Student: The site on this lincosamide resistance protein mixes acidic and basic side chains with a threonine-rich loop and a cluster of aromatic rings. How does a small binder suit so many kinds of chemistry at once?

The target sequence is: MIFKVLSLIGEKLNDNEITWGVGASILLNQFGLVDKPNDIDIFVDIKNIEKANEILKSIGERKEWERTTTYSTKYFYEYIIDEIDVDVMAGFTVNHNHGVFEYIFDHNSISEFKIINEVDIPFTSLEDWYVIYQLIPNRQPKVEMIEKYLLSNGVKKPILLKRALEGCLSVEVRERVKKMLGS

The starting minibinder, 66 residues long, is: MPFTPAQLERLRQVALGIVRRYGNELASPEGRKELAEIVEATKAELGFSDQEAARLYRIARREDKF

Tutor: We can compare each mutant with its parent, the best design up to that point. Every structure and every effect on binding here is computed rather than measured.

Student: Take R20→L + E25→Y + R58→H + E63→N. Binder R20 makes a backbone hydrogen bond to target N138, E25 and R58 form salt bridges with target K142 and E66, and E63 hydrogen-bonds to target T69 and T70.

Tutor: Predicted affinity is lower. The mutant cannot be placed reliably on the target, so the contacts don't tell us which edit is responsible.

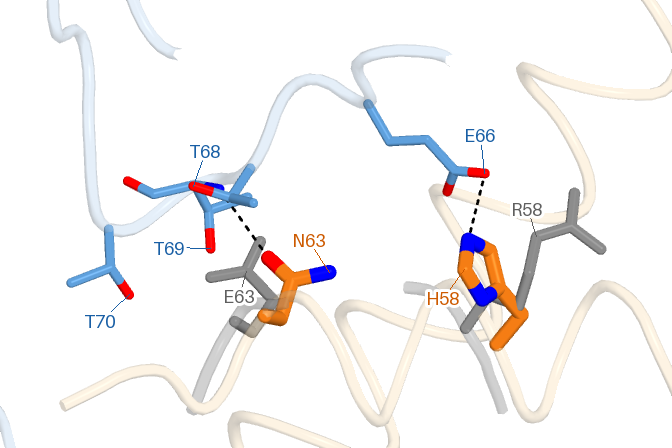
Binder edits E63→N and R58→H near target E66, T68, T69 and T70, with old side chains gray, new ones orange and target residues blue. Each close-up shows one of several predicted models, with close polar atoms joined by dashes; the text counts only contacts that most of the models share.

Student: What about R62→I? This arginine, in the binder's third helix, lies against target E66 and pairs with E78, close to the target's positively charged K63.

Tutor: That lowers predicted affinity and leaves the binding mode uncertain. Isoleucine cannot hydrogen-bond through its side chain, which may suit these polar surroundings poorly.

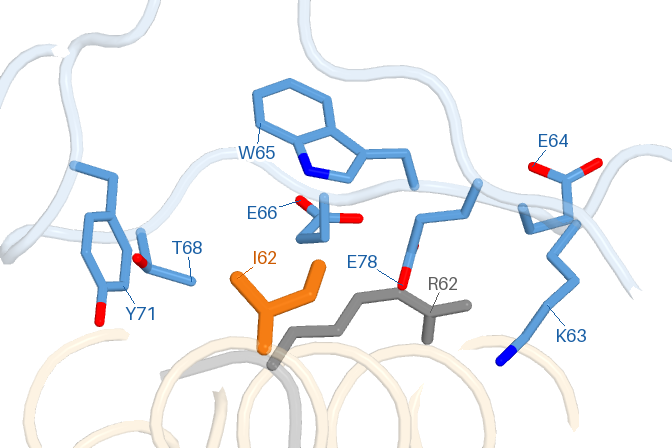
Binder edit R62→I beside target K63, E66 and E78.

Student: And S28→T + I59→H + E63→R + F66→V? Binder S28 and I59 only graze the target. E63 holds the threonine loop, while F66 nestles among target Y71, M89, F92 and W129.

Tutor: Predicted affinity is far lower, with no trustworthy complex to inspect. Valine probably cannot fill the phenylalanine's largely hydrophobic pocket, but the charge reversal at binder position 63 is also a suspect.

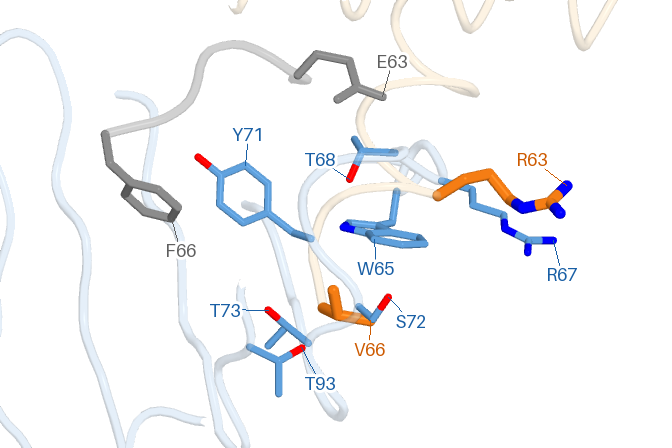
Binder edits F66→V and E63→R, laid onto the parent's pose, near target W65, R67, T68 and Y71.

Student: What does E63→R do alone? The binder's glutamate rests on target T68 and T69 and bonds to the backbone and side chains of T69 and T70.

Tutor: It gives lower predicted affinity and no dependable pose. A carboxylate can accept hydrogen bonds from backbone amides and threonine hydroxyls. Arginine is a longer, positive donor and presumably cannot take over that job.

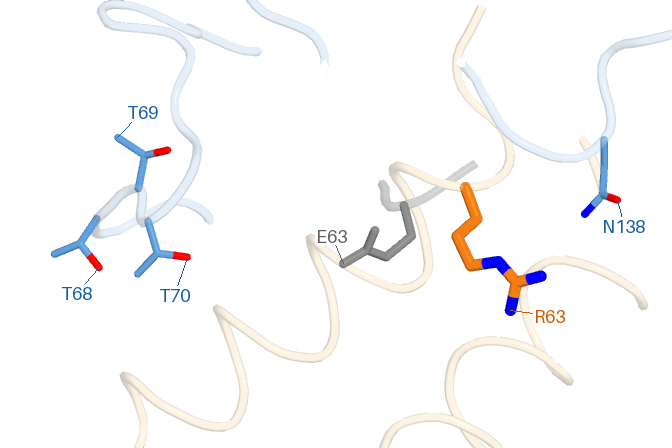
Binder edit E63→R with target T68, T69, T70 and N138.

Student: Consider K65→W, in the binder's tail. The lysine lies against target Y71 and F76 and forms salt bridges with E78 and D87.

Tutor: Here predicted affinity is much lower. Where the mutant sits is unclear, but tryptophan's broad, rigid rings may be too bulky for this space.

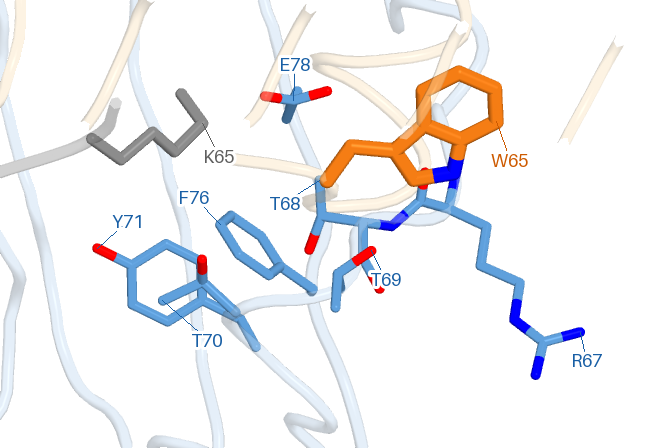
Binder edit K65→W, laid onto the parent's pose, near target Y71, F76 and E78.

Student: How about R20→L by itself, in the first helix? The arginine's contact is that backbone hydrogen bond to target N138.

Tutor: Predicted affinity is higher, and this mutant becomes the parent. Leucine settles against target P137, whose nonpolar ring plausibly prefers a hydrocarbon neighbour. The earlier loss in a mutant containing this edit therefore probably comes from its companions.

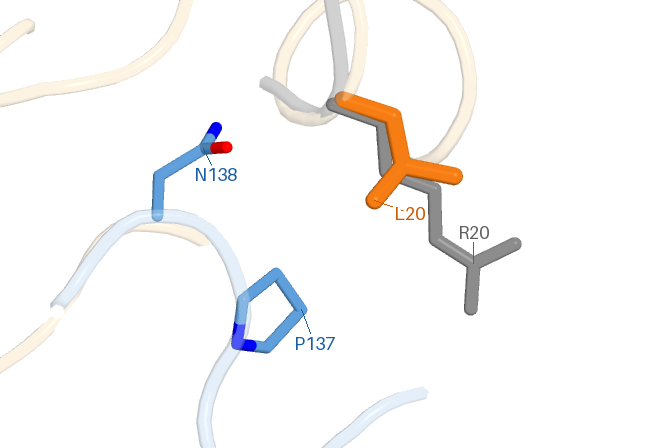
Binder edit R20→L beside target P137 and N138.

Student: What happens with R12→K + R62→E + E63→R + K65→E? Binder R12 leans on target R67 and T68, E63 grips the threonine loop, and R62 and K65 both pair with target E78.

Tutor: The result is far lower predicted affinity, without a reliable docking position. The new glutamates would face acidic target residues, so repulsion may add to the cost of replacing binder E63.

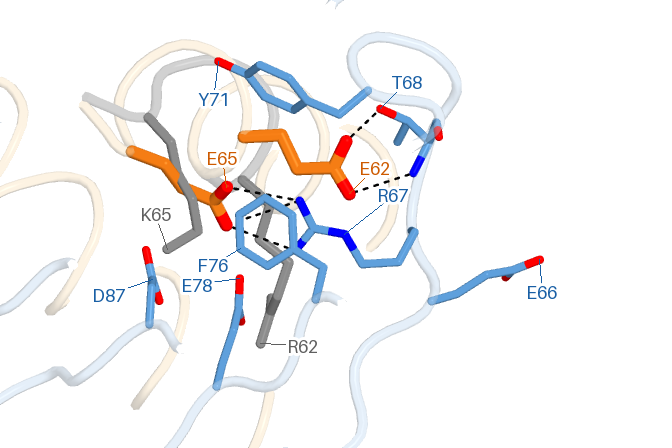
Binder edits R62→E and K65→E near target E66, E78 and D87.

Student: Then Q13→N + R32→Y + K65→W + F66→I? Binder Q13 brushes target T69, R32 pairs with target D85, and K65 and F66 sit against the aromatic cluster.

Tutor: Predicted affinity is much lower, and the geometry is unresolved. K65→W could be enough, given its effect alone, so we cannot say what losing the binder's phenylalanine adds.

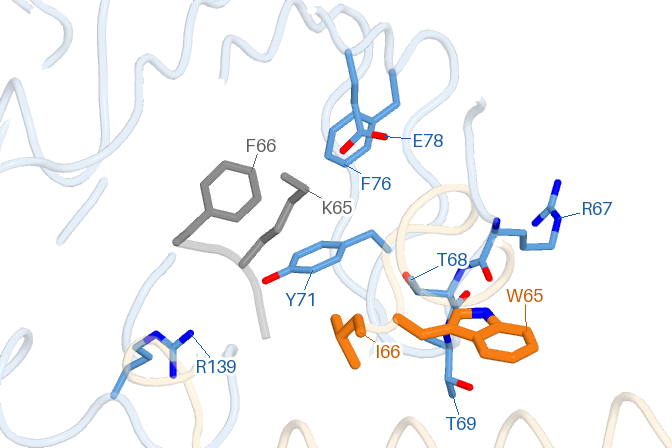
Binder edits F66→I and K65→W, laid onto the parent's pose, near target Y71, F76, E78 and R139.

Student: What of R62→N? In this parent, the arginine touches target E66 and T68 and forms a salt bridge with E78.

Tutor: This mutant has higher predicted affinity, so N62 joins L20 in the parent. Asparagine gives up the salt bridge and hydrogen-bonds to the backbone of target E66. Given isoleucine's result in the earlier parent, a compact polar group seems to suit this spot, and positive charge is unnecessary.

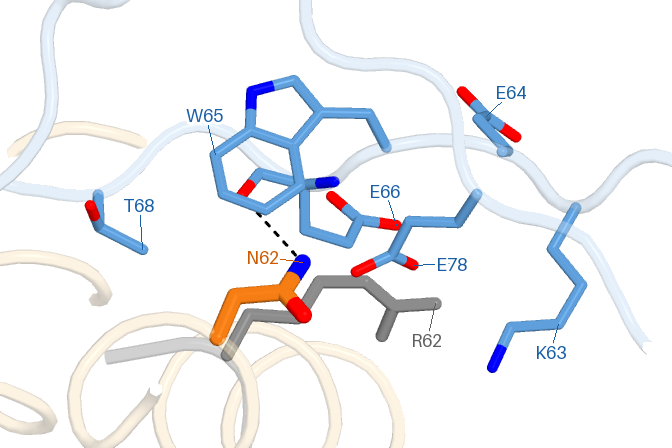
Binder edit R62→N with target W65, E66, T68 and E78.

Student: And D64→A? This aspartate ends the binder's third helix, meeting target R139 through a salt bridge and a backbone hydrogen bond.

Tutor: Predicted affinity is about the same, and the parent stays. Alanine hardly reaches target R139, but binder N24 now rests against that arginine. Either the salt bridge is worth little or small shifts elsewhere compensate.

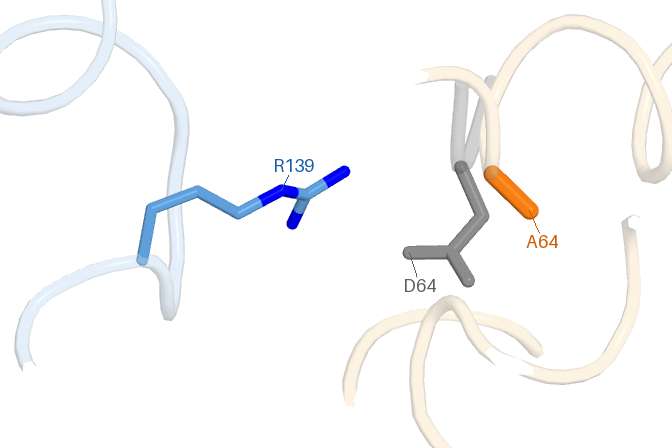
Binder edit D64→A beside target R139.

Student: Suppose it comes in a group, F3→L + R12→Q + N24→P + D64→A. Binder F3 and N24 have no lasting target contact, R12 lies against target R67 and T68, and D64 pairs with target R139.

Tutor: Together they give higher predicted affinity, and all four are carried forward. Binder Q12 keeps the packing and adds a backbone hydrogen bond to target T69. P24 rests on target R139, A64 keeps a backbone bond to it, and L3 makes no steady contact. Binder Q13, L16 and L20 also gain contacts with target T69, P137 and N138, respectively. Relieving repulsion from target R67 may help, as may stiffening the binder's loop with proline, but no single edit can take the credit.

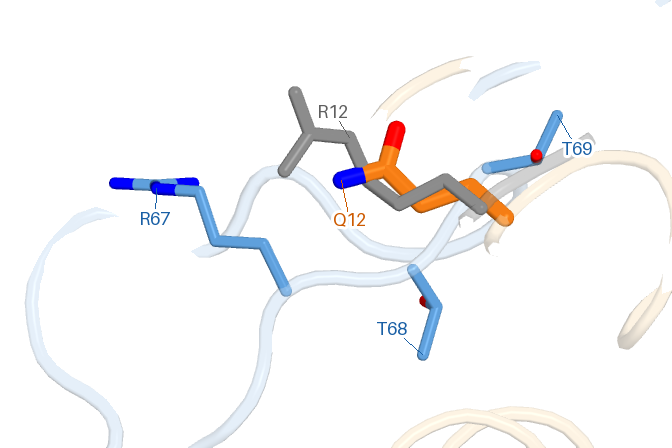
Binder edit R12→Q with target R67, T68 and T69.

Student: How does E63→R fare in this parent? The glutamate still bonds to target T69 and T70, and has a backbone bond to R139.

Tutor: Predicted affinity is far lower, and no convincing pose emerges. The gains elsewhere apparently cannot replace the glutamate's hold on the loop.

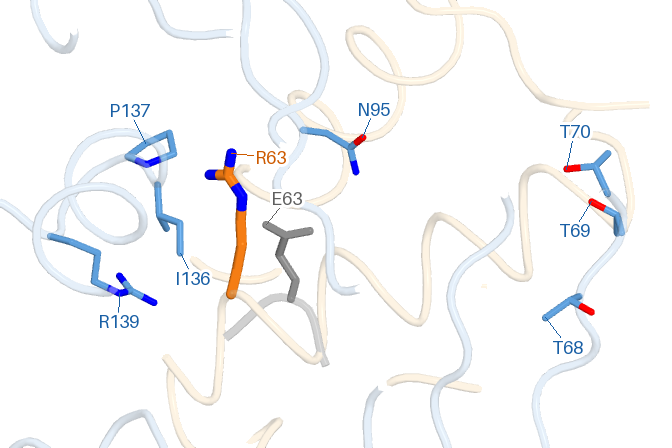
Binder edit E63→R near target T68, T69, T70 and R139.

Student: What about I59→R? This isoleucine in the third helix now presses against target E66 and T68.

Tutor: It comes out lower in predicted affinity. Arginine gains a salt bridge with target E66 and a hydrogen bond to the backbone of R67, but loses the packing on T68. Binder Q13 and L16 also lose their contacts with target T69 and P137, respectively. The new polar bonds may not repay that disturbance.

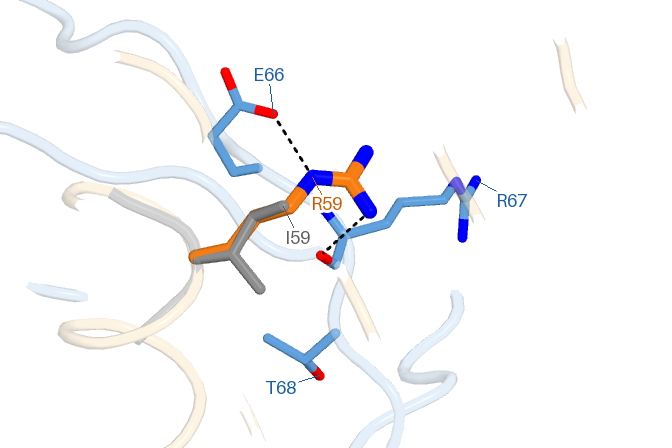
Binder edit I59→R beside target E66, R67 and T68.

Student: And K65→I? The binder's lysine touches the target's W65 and F76 and pairs with its E78 and D87.

Tutor: Predicted affinity is essentially unchanged, so the parent keeps lysine. Isoleucine lies against target W65, Y71 and F76, and binder F66 regains a contact with target I136. Nonpolar packing seems to offset the lost salt bridges, provided the side chain is less bulky than tryptophan.

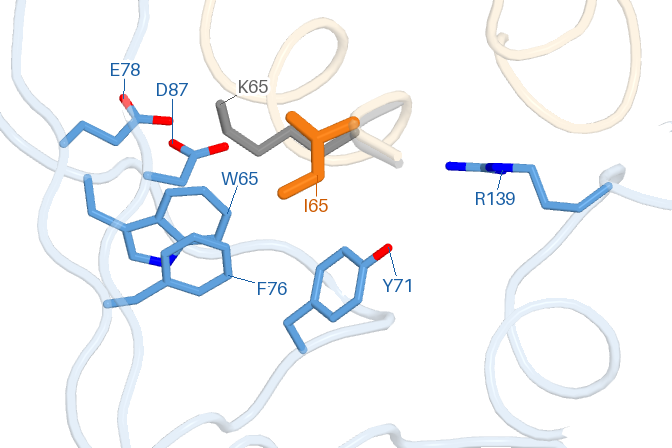
Binder edit K65→I among target W65, Y71, F76, E78 and D87.

Student: Take G23→P + R58→K + R61→P + E63→L. Binder G23 skims target N138, R58 and R61 pair with target E66 and D85, and E63 bonds to the threonine loop.

Tutor: That combination makes predicted affinity much lower, with no clear binding arrangement. Leucine cannot supply the glutamate's side-chain hydrogen bonds, and proline at position 61 may distort the binder's helix, though these effects cannot be separated.

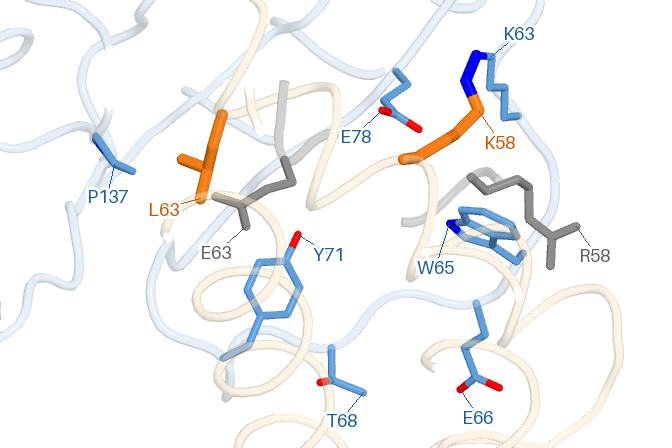
Binder edits E63→L and R58→K near target K63, E66, T68 and Y71.

Student: What follows from L16→R + L20→F + E30→W + E63→D? Binder L16 rests on target T69 and P137, L20 has a backbone bond to target N138, E30 grazes target K36 and N38, and E63 holds the loop.

Tutor: Predicted affinity is far lower. Binder R16 loses target P137, F20 scarcely reaches N138, and W30 gains packing on K36 and N38. Binder D63 bonds to target T68 and T70 but misses the backbone of T69. Aspartate may be too short, although the losses along the binder's first helix could matter as much.

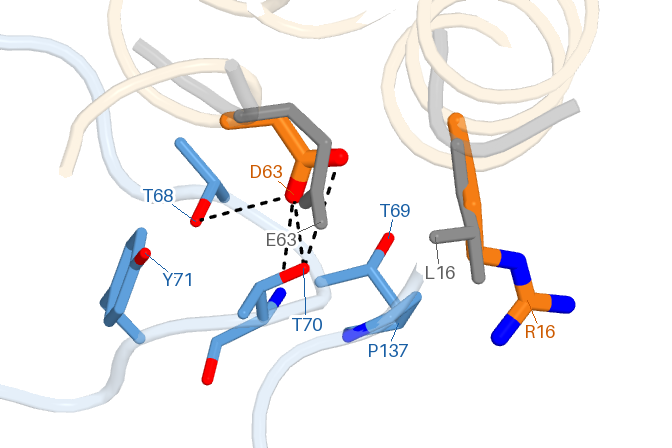
Binder edits E63→D and L16→R with target T68, T69, T70 and P137.

Student: And L20→I? The parent's leucine makes that backbone hydrogen bond to target N138.

Tutor: There is little change in predicted affinity, and leucine stays. Isoleucine keeps the bond and touches target P137, suggesting that either aliphatic side chain suits the position.

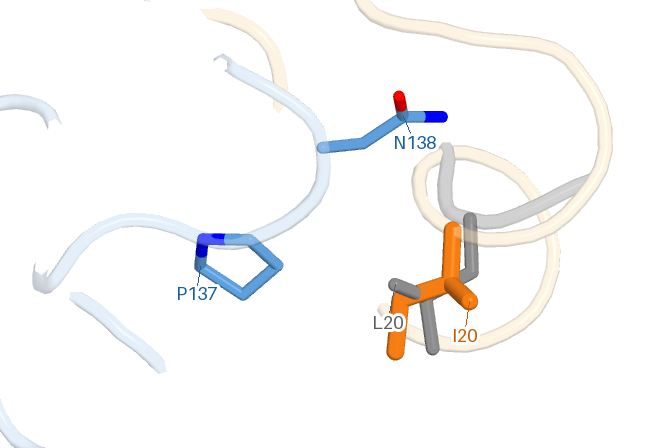
Binder edit L20→I beside target P137 and N138.

Student: Which design ranks best overall?

Tutor: The one carrying F3→L + R12→Q + R20→L + N24→P + R62→N + D64→A. Its predicted affinity is far higher than the starting design's, and its interface is modelled with confidence.

Its sequence is: MPLTPAQLERLQQVALGIVLRYGPELASPEGRKELAEIVEATKAELGFSDQEAARLYRIARNEAKF

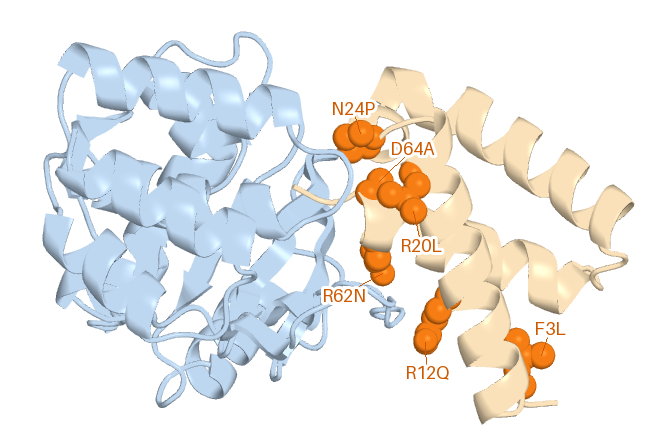
The whole final complex, with the target pale blue, the binder pale orange and side chains that differ from the start as orange spheres.

Student: So what does this target want from a binder?

Tutor: The predictions most clearly favor glutamate at binder position 63, accepting hydrogen bonds from the target's threonine loop. Binder F66 fills the aromatic pocket and looks worth keeping, though it is never edited alone. Position 65 takes lysine or isoleucine, 62 does best with the small, polar asparagine, and 20 suits leucine or isoleucine. The best design also keeps nonpolar L16 and I59, along with arginines facing target E66 and D85, while its L3, Q12, P24 and A64 are favored only as a group.

The predictions argue against arginine at binder positions 59 and 63, isoleucine at 62 and tryptophan at 65, and less directly against acids facing target E78. Overall, they favor side chains that fit the space and meet the target's backbone over simply adding salt bridges.